# Fitting a nanobody to a bacterial SufE-like protein

A phenylalanine ring juts from a helix, flanked by charged side chains. It belongs to our target, a bacterial SufE-like protein probably involved in Fe-S center assembly.

Target sequence: MASWEQLFRHLVQQAKSLPEYPAECRDDDHLVGGCEAKVWLWLDTSDVEAVVIRFDSESRIVRGLLALLQQRLDGCPVAEIAAFDIDAFYRAEGLDNALSPSRSNGLYQVAKTLKLRVVQHRT

Starting binder, a 118-residue nanobody: QVQLVQSGGGLVQAGGSLRLSCAASVRLSSIAIMGWYRQAPGKQRELVADIFKDGNTEYADSGKGRFTISRDNAKNTVYLQMNRLKPEDTAVYYCHADELEYLFRTAWGQGTQVTVSS

The predicted pose of the binder on its target:
């Protein structure tokens, strides 16, 4: 990744590809804890071989990050999501070159919450 | 934590102009993207305009050609110049900023009412 400015512009474009979030689930039960910007997470684990993942956030930059994560994991088996290597993802998307760990804490919280809720079969 | 203080706004007749201001509690060089959203009654908050740290700008179609976003780094302030205002521009306008140091951290201003009478 060339620079954080280029990363942020890329993320704004990626935010446009984020699938629509179920409006009725934009509530406190679906919030991801530990994020300063609000992040909602909805899951459908009825097919354990193809989990449906939906995200929402009030920030376009965050929506861009969530779109990258959703593209990587949507439709994956529960077992694959539970074993997901967030550090490898962070490197593959160039986030480790452009951002400090303090800038990325929310992404780790999202990944942690996702892994926990998918094995719990929580919507 | 970044605090954003808005000023400007108010009541204006259609065809008129307003300039909104948003002052940040930190230097603009520490902000990755800063700009404006608006929310009309019963509608979702929508993008109006953004300016990136590198100076690139982005405009929503609804205000393109009529609205100009700019900044004054010495004053840590971003401006939205709104010309040829229409009643459809009536909304609460919110300044926002995404910080460089905190990826999941977005600051919002308190909101400024803009009312365009026909």
């Amino acid at each position: 990744m060339a620079s954080w400015e280029q990363l942020f512009r890329h993320l704004v474009q990626q935010a446009k590809s984020l699938p629509e979030y179920p409006a009725e689930c934009r509530d406190d039960d679906h919030l991801v804890g530990g994020c300063e910007a609000k992040v909602w997470l909805w899951l459908d684990t009825s097919d354990v071989e193809a989990v449906v993942i939906r995200f929402d956030s009030e920030s376009r930059i965050v929506r861009g990050l969530l779109a990258l994560l959703q593209q990587r994991l949507d439709g994956c088996p529960v077992a694959e999501i539970a074993a997901f290597d967030i550090d490898a993802f962070y490197r593959a998307e160039g986030l480790d070159n452009a951002l400090s760990p303090s800038r990325s804490n929310g992404l780790y919280q999202v990944a942690k919450t996702l892994k926990l809720r998918v094995v719990q079969h929580r919507t | 934590q970044v605090q954003l203080v808005q000023s400007g706004g108010g009541l204006v007749q259609a065809g008129g102009s307003l300039r909104l201001s948003c002052a940040a509690s930190v230097r603009l060089s520490s902000i990755a993207i800063m700009g404006w959203y608006r929310q009309a009654p019963g509608k979702q908050r929508e993008l109006v305009a953004d300016i990136f740290k590198d100076g690139n700008t982005e405009y929503a179609d609804s205000g393109k050609g009529r609205f100009t976003i700019s900044r004054d780094n010495a004053k840590n302030t971003v401006y939205l110049q709104m010309n040829r205002l229409k009643p459809e521009d009536t909304a609460v306008y919110y300044c926002h900023a995404d910080e460089l140091e905190y990826l999941f951290r977005t600051a919002w201003g308190q909101g400024t009412q803009v009312t365009v009478s026909s």

That phenylalanine is target F8. Every structure here is modeled, and every verdict on binding is a prediction from a computed interface score, not a measurement. Each variant is made from the best design so far, the current lead, and compared with it.

## I33→L

What happens when binder I33, in CDR1, becomes its isomer leucine?

Result: Predicted affinity rises sharply. The starting nanobody has no reliable placement on the target, whereas this variant settles with L33 against target I61. Moving the side chain's branch away from the backbone may help these hydrophobic residues fit together. L33 is carried forward.

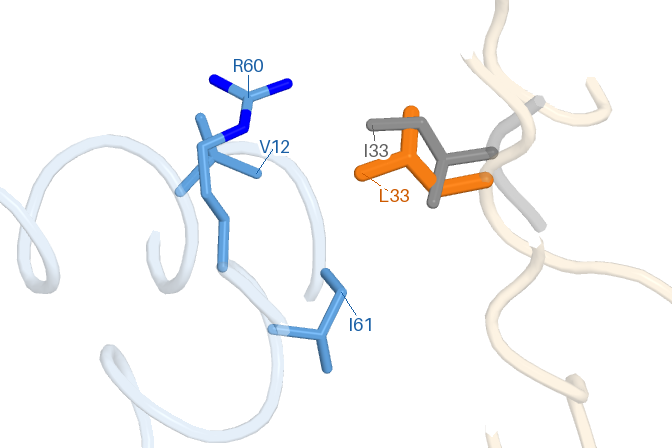
I33→L near target V12, R60 and I61, with the old side chain gray, the new one orange and target residues blue. Each close-up shows one of several predicted models, with close polar atoms joined by dashes; the text goes by what most predictions agree on, which may be fewer bonds.

## T106→E

How does glutamate fare in place of binder T106 in CDR3?

Result: The variant is inferior by the score. Threonine only grazes target A37 and S59. Glutamate rests against A37, and binder R45 gains a salt bridge to target E58. These gains do not explain the decline, and T106 stays.

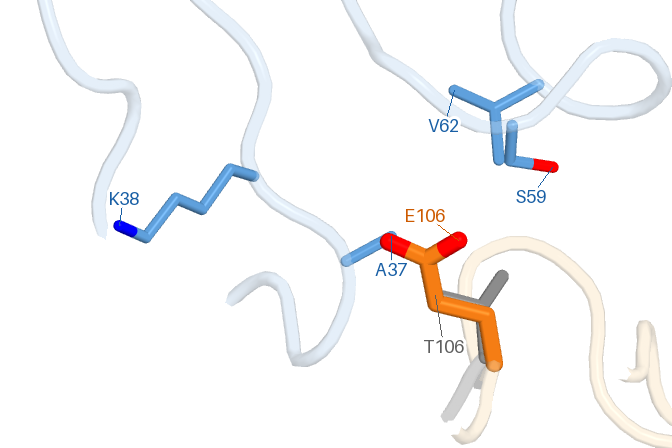
T106→E beside target A37, K38, S59 and V62.

## F52→L

What if binder F52, in CDR2, trades its ring for leucine?

Result: Predicted affinity rises. Both side chains lie against target F8, R9 and V12, but their neighbors adjust. Binder Y37 gains a hydrogen bond to the backbone of target E58, binder D50 meets target R60, and binder E58 switches its salt bridge from target R60 to K16. Leucine may let the surfaces settle together more comfortably, and it joins the current lead.

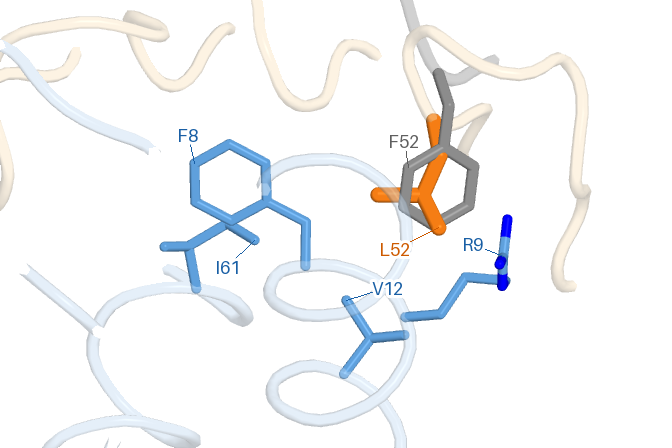
F52→L among target F8, R9, V12 and I61.

## L52→D, K53→L and E58→D

How do the binder's CDR2 substitutions L52→D, K53→L and E58→D behave together?

Result: By the score, this variant is far inferior. Binder D52 holds no stable contact where leucine touched target F8, R9 and V12. Position 53 moves from target W4 to E5, and position 58 pairs with target R60 instead of K16. New contacts from binder L33 to target V12 and binder D98 to the target I61 backbone do not compensate. Losing hydrophobic cover at 52 is a plausible cause, but no substitution is isolated. None is kept.

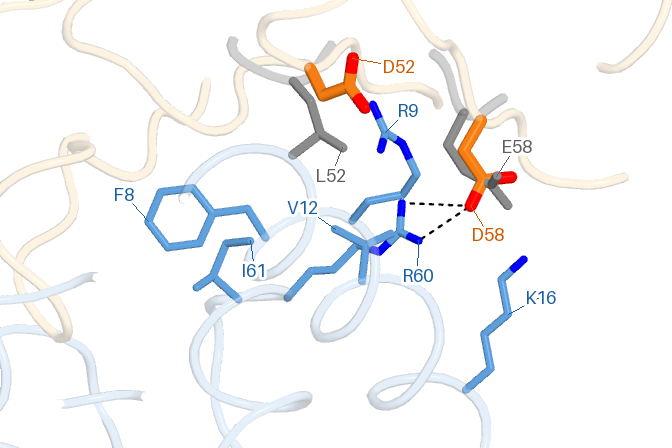
L52→D and E58→D with target F8, R9, V12, K16 and R60.

## L103→E

What does a negative charge do at binder L103 in CDR3?

Result: Predicted affinity falls. Leucine nestles against target F8, L65 and L99. Glutamate retains L65 and L99 and hydrogen-bonds to target Y90, but loses F8. Burying a carboxylate among oily residues probably costs more than that bond repays, so L103 remains.

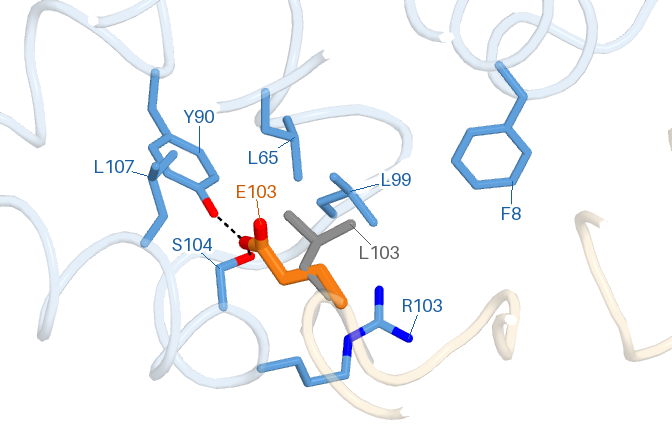
L103→E amid target F8, L65, Y90 and L99.

## Y102→N

Does replacing binder Y102 in CDR3 with the smaller asparagine matter?

Result: Predicted affinity is essentially unchanged. Neither residue contacts the target consistently, which may explain the tolerance, although neighboring binder L103 picks up target I61. The current lead keeps tyrosine.

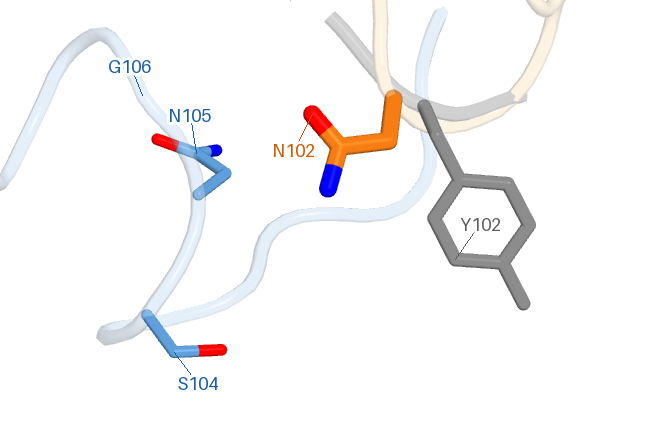
Y102→N near target S104, N105 and G106.

## D98→T

What follows when binder D98, in CDR3, becomes neutral threonine?

Result: This variant is superior by the score. Position 98 keeps its hydrogen bond to target S59 while letting go of I61. Binder L33 now reaches target R60, binder L52 reaches target I61, and binder L100 forms a backbone hydrogen bond to target R103. Meanwhile, binder L103 and F104 lose target L65 and V110, respectively. Threonine may supply the S59 bond without the cost of burying a charge, and it is adopted.

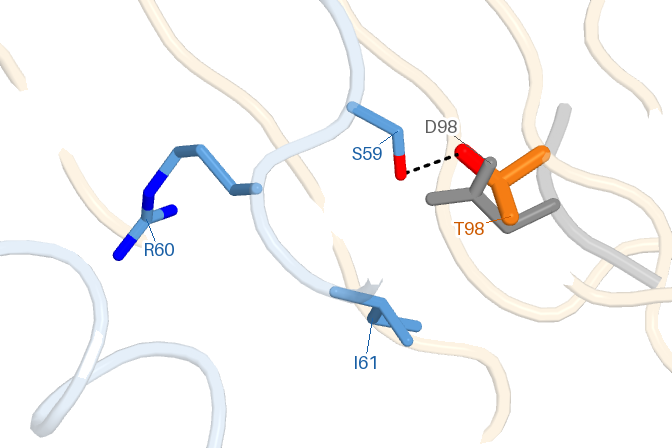
D98→T alongside target S59, R60 and I61.

## L52→V

How does CDR2 respond when binder L52 shortens to valine?

Result: Predicted affinity falls. Valine retains target F8, V12 and I61 but misses R9. Binder E58 loses its salt bridge to target K16, and binder L100 detaches from target R103. Binder Y37 and R45 gain contacts with target E58, though R45 also approaches the like-charged target K38. Leucine stays, apparently a better size than either valine or phenylalanine.

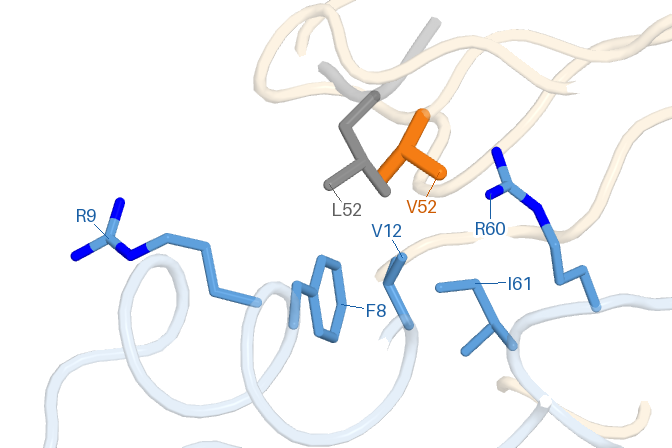
L52→V facing target F8, R9, V12 and I61.

## R105→K

What if binder R105 in CDR3 carries its positive charge as lysine?

Result: Lysine is inferior by the score. It still touches target E36 but lacks arginine's salt bridge to it. The longer reach and broad guanidinium group of arginine probably suit this carboxylate better. R105 is retained.

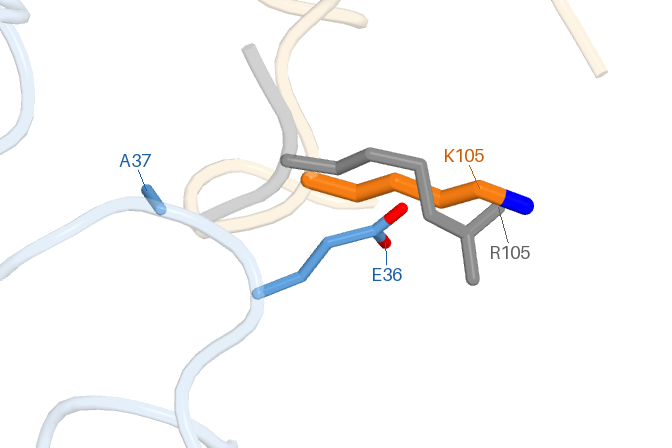
R105→K next to target E36 and A37.

## T98→S

What does removing a methyl group do, turning binder T98 into serine?

Result: Predicted affinity falls. The hydrogen bond to target S59 survives, and binder Y37 gains contact with target E58, so the contacts offer no clear cause. Threonine's branching may help hold CDR3 in shape. The current lead keeps it.

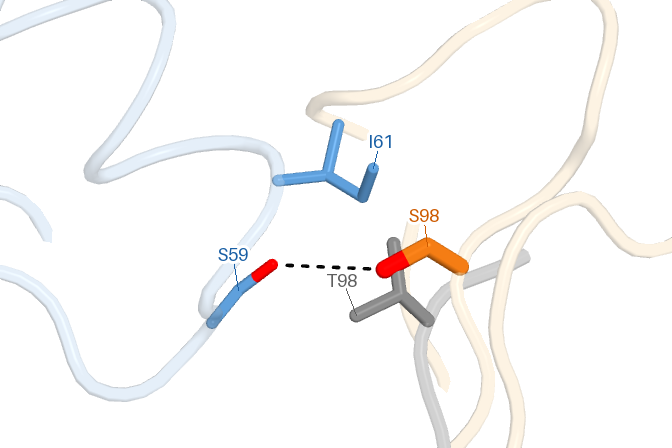
T98→S with target S59 and I61.

## D54→K

How does reversing the charge of binder D54 in CDR2 play out?

Result: The lysine variant is inferior by the score. Both residues touch target E5, but only aspartate forms a salt bridge with target R9. Binder L100 also loses its packing against target R103. Pairing with R9 seems to matter more than complementing the acidic E5, and D54 stays.

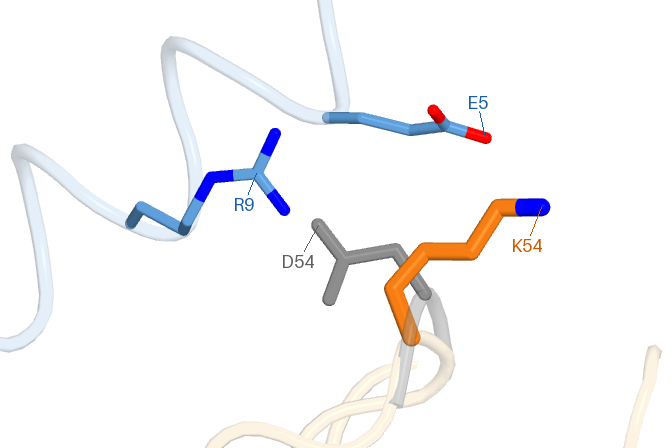
D54→K beside target E5 and R9.

## T106→D

What about the shorter acid, aspartate, at binder T106?

Result: Predicted affinity holds about level. Either residue rests on target A37. Binder Y37 and R45 gain contacts with target E58, and binder Q44 meets target R26, while binder L100 loses its backbone hydrogen bond to target R103. These changes may cancel, and charge alone seems unlikely to explain glutamate's earlier result. T106 remains.

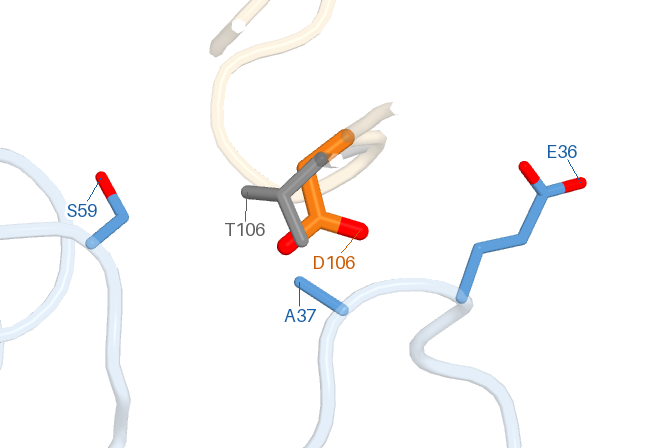
T106→D near target E36, A37 and S59.

## L103→M

How does methionine, also hydrophobic, compare with binder L103?

Result: Predicted affinity falls steeply. Methionine keeps target F8, I61 and L99 and adds L65, but loses target R103, including a hydrogen bond between the backbones. Binder L100 also releases target R103, and binder E58 loses its bridge to target K16, although binder Y37 and R45 gain contacts with target E58. The longer side chain may push CDR3 out of register. Leucine is kept.

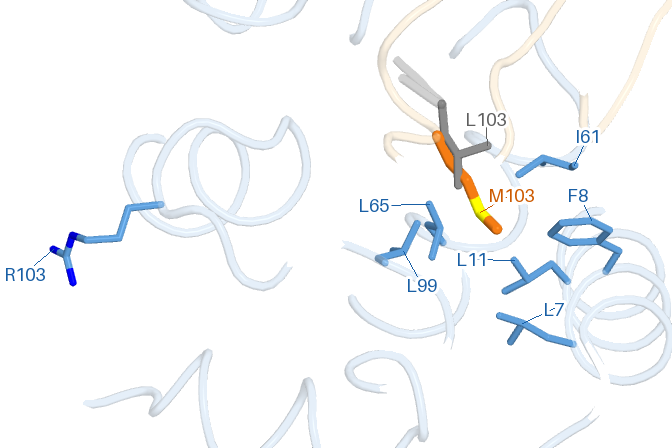
L103→M among target F8, I61, L65, L99 and R103.

## K53→I, N56→T and Y102→N

What comes of combining K53→I and N56→T in the binder's CDR2 with Y102→N in CDR3?

Result: The combination is superior by the score. Isoleucine keeps lysine's contact with target W4 and adds F8, placing a nonpolar side chain against both rings. T56 hydrogen-bonds to target R9, which asparagine simply leaned on. N102 only brushes target S102 and R103, where tyrosine rested on S102, and binder F104 gains target C35. Y102→N alone was neutral in an earlier lead, which hints at the CDR2 pair, but no single substitution can take credit. All three are carried forward.

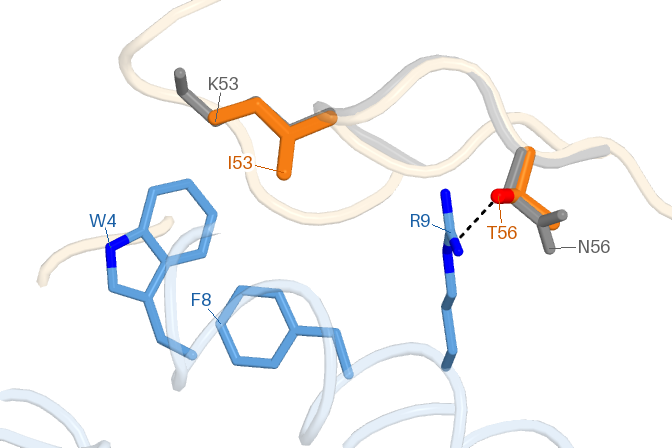
K53→I and N56→T with target W4, F8 and R9.

## E58→D

What happens when binder E58 in CDR2 shortens to aspartate on its own?

Result: The two designs are about even by the score. Glutamate forms a salt bridge with target K16 and lies against R60, while aspartate forms salt bridges with both. Binder T106 loses target A37, perhaps offsetting that gain. The current lead stands.

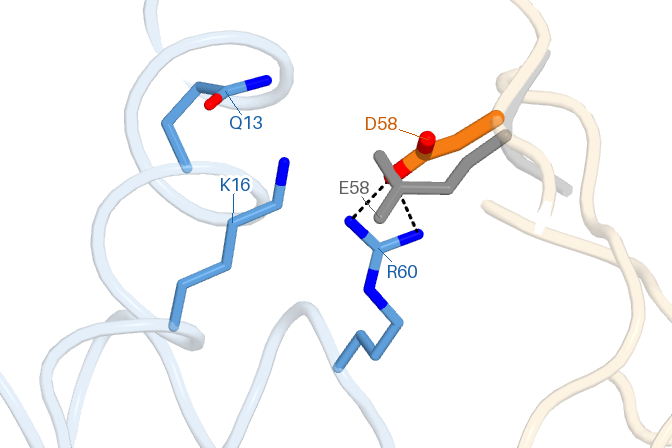
E58→D near target Q13, K16 and R60.

## The design with I33→L, F52→L, K53→I, N56→T, D98→T and Y102→N

The best design overall carries these six substitutions. It is far superior to the start by the score, and its interface is predicted with confidence.

Final sequence: QVQLVQSGGGLVQAGGSLRLSCAASVRLSSIALMGWYRQAPGKQRELVADILIDGTTEYADSGKGRFTISRDNAKNTVYLQMNRLKPEDTAVYYCHATELENLFRTAWGQGTQVTVSS

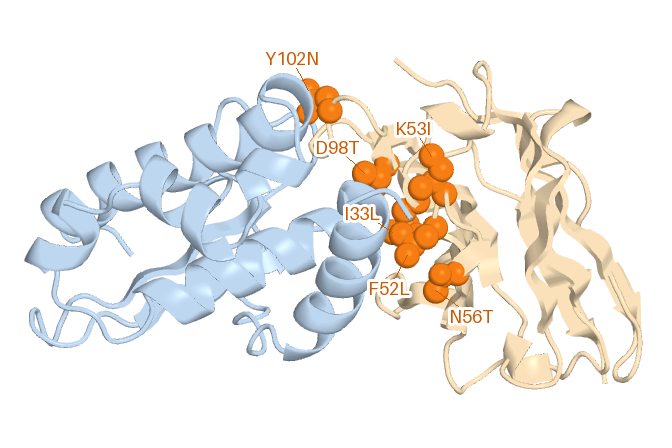
The final complex, with the target pale blue, the binder pale orange and side chains that differ from the start as orange spheres.

## What this target wants

The predictions favor well-fitted hydrophobic side chains around target F8 and I61, especially leucine at binder positions 33, 52 and 103. Binder I53 extends this patch to target W4. Binder F104, never varied, sits among target C35, V39, V62, L65 and L107.

Around that core, the models favor binder threonine at 98 for target S59, aspartate at 54 for target R9, and arginine at 105 for target E36. Either acid serves at binder 58, near target K16 and R60. Hydrogen bonds from the CDR3 backbone to target S102 and R103 also look worth preserving, while the side chain at binder 102 appears tolerant.

On the binder, the predictions discourage glutamate or methionine at 103, phenylalanine, valine and probably aspartate at 52, serine or aspartate at 98, lysine at 54 or 105, and glutamate at 106. Even a conservative substitution can lower predicted affinity here, so match shape and reach as well as charge.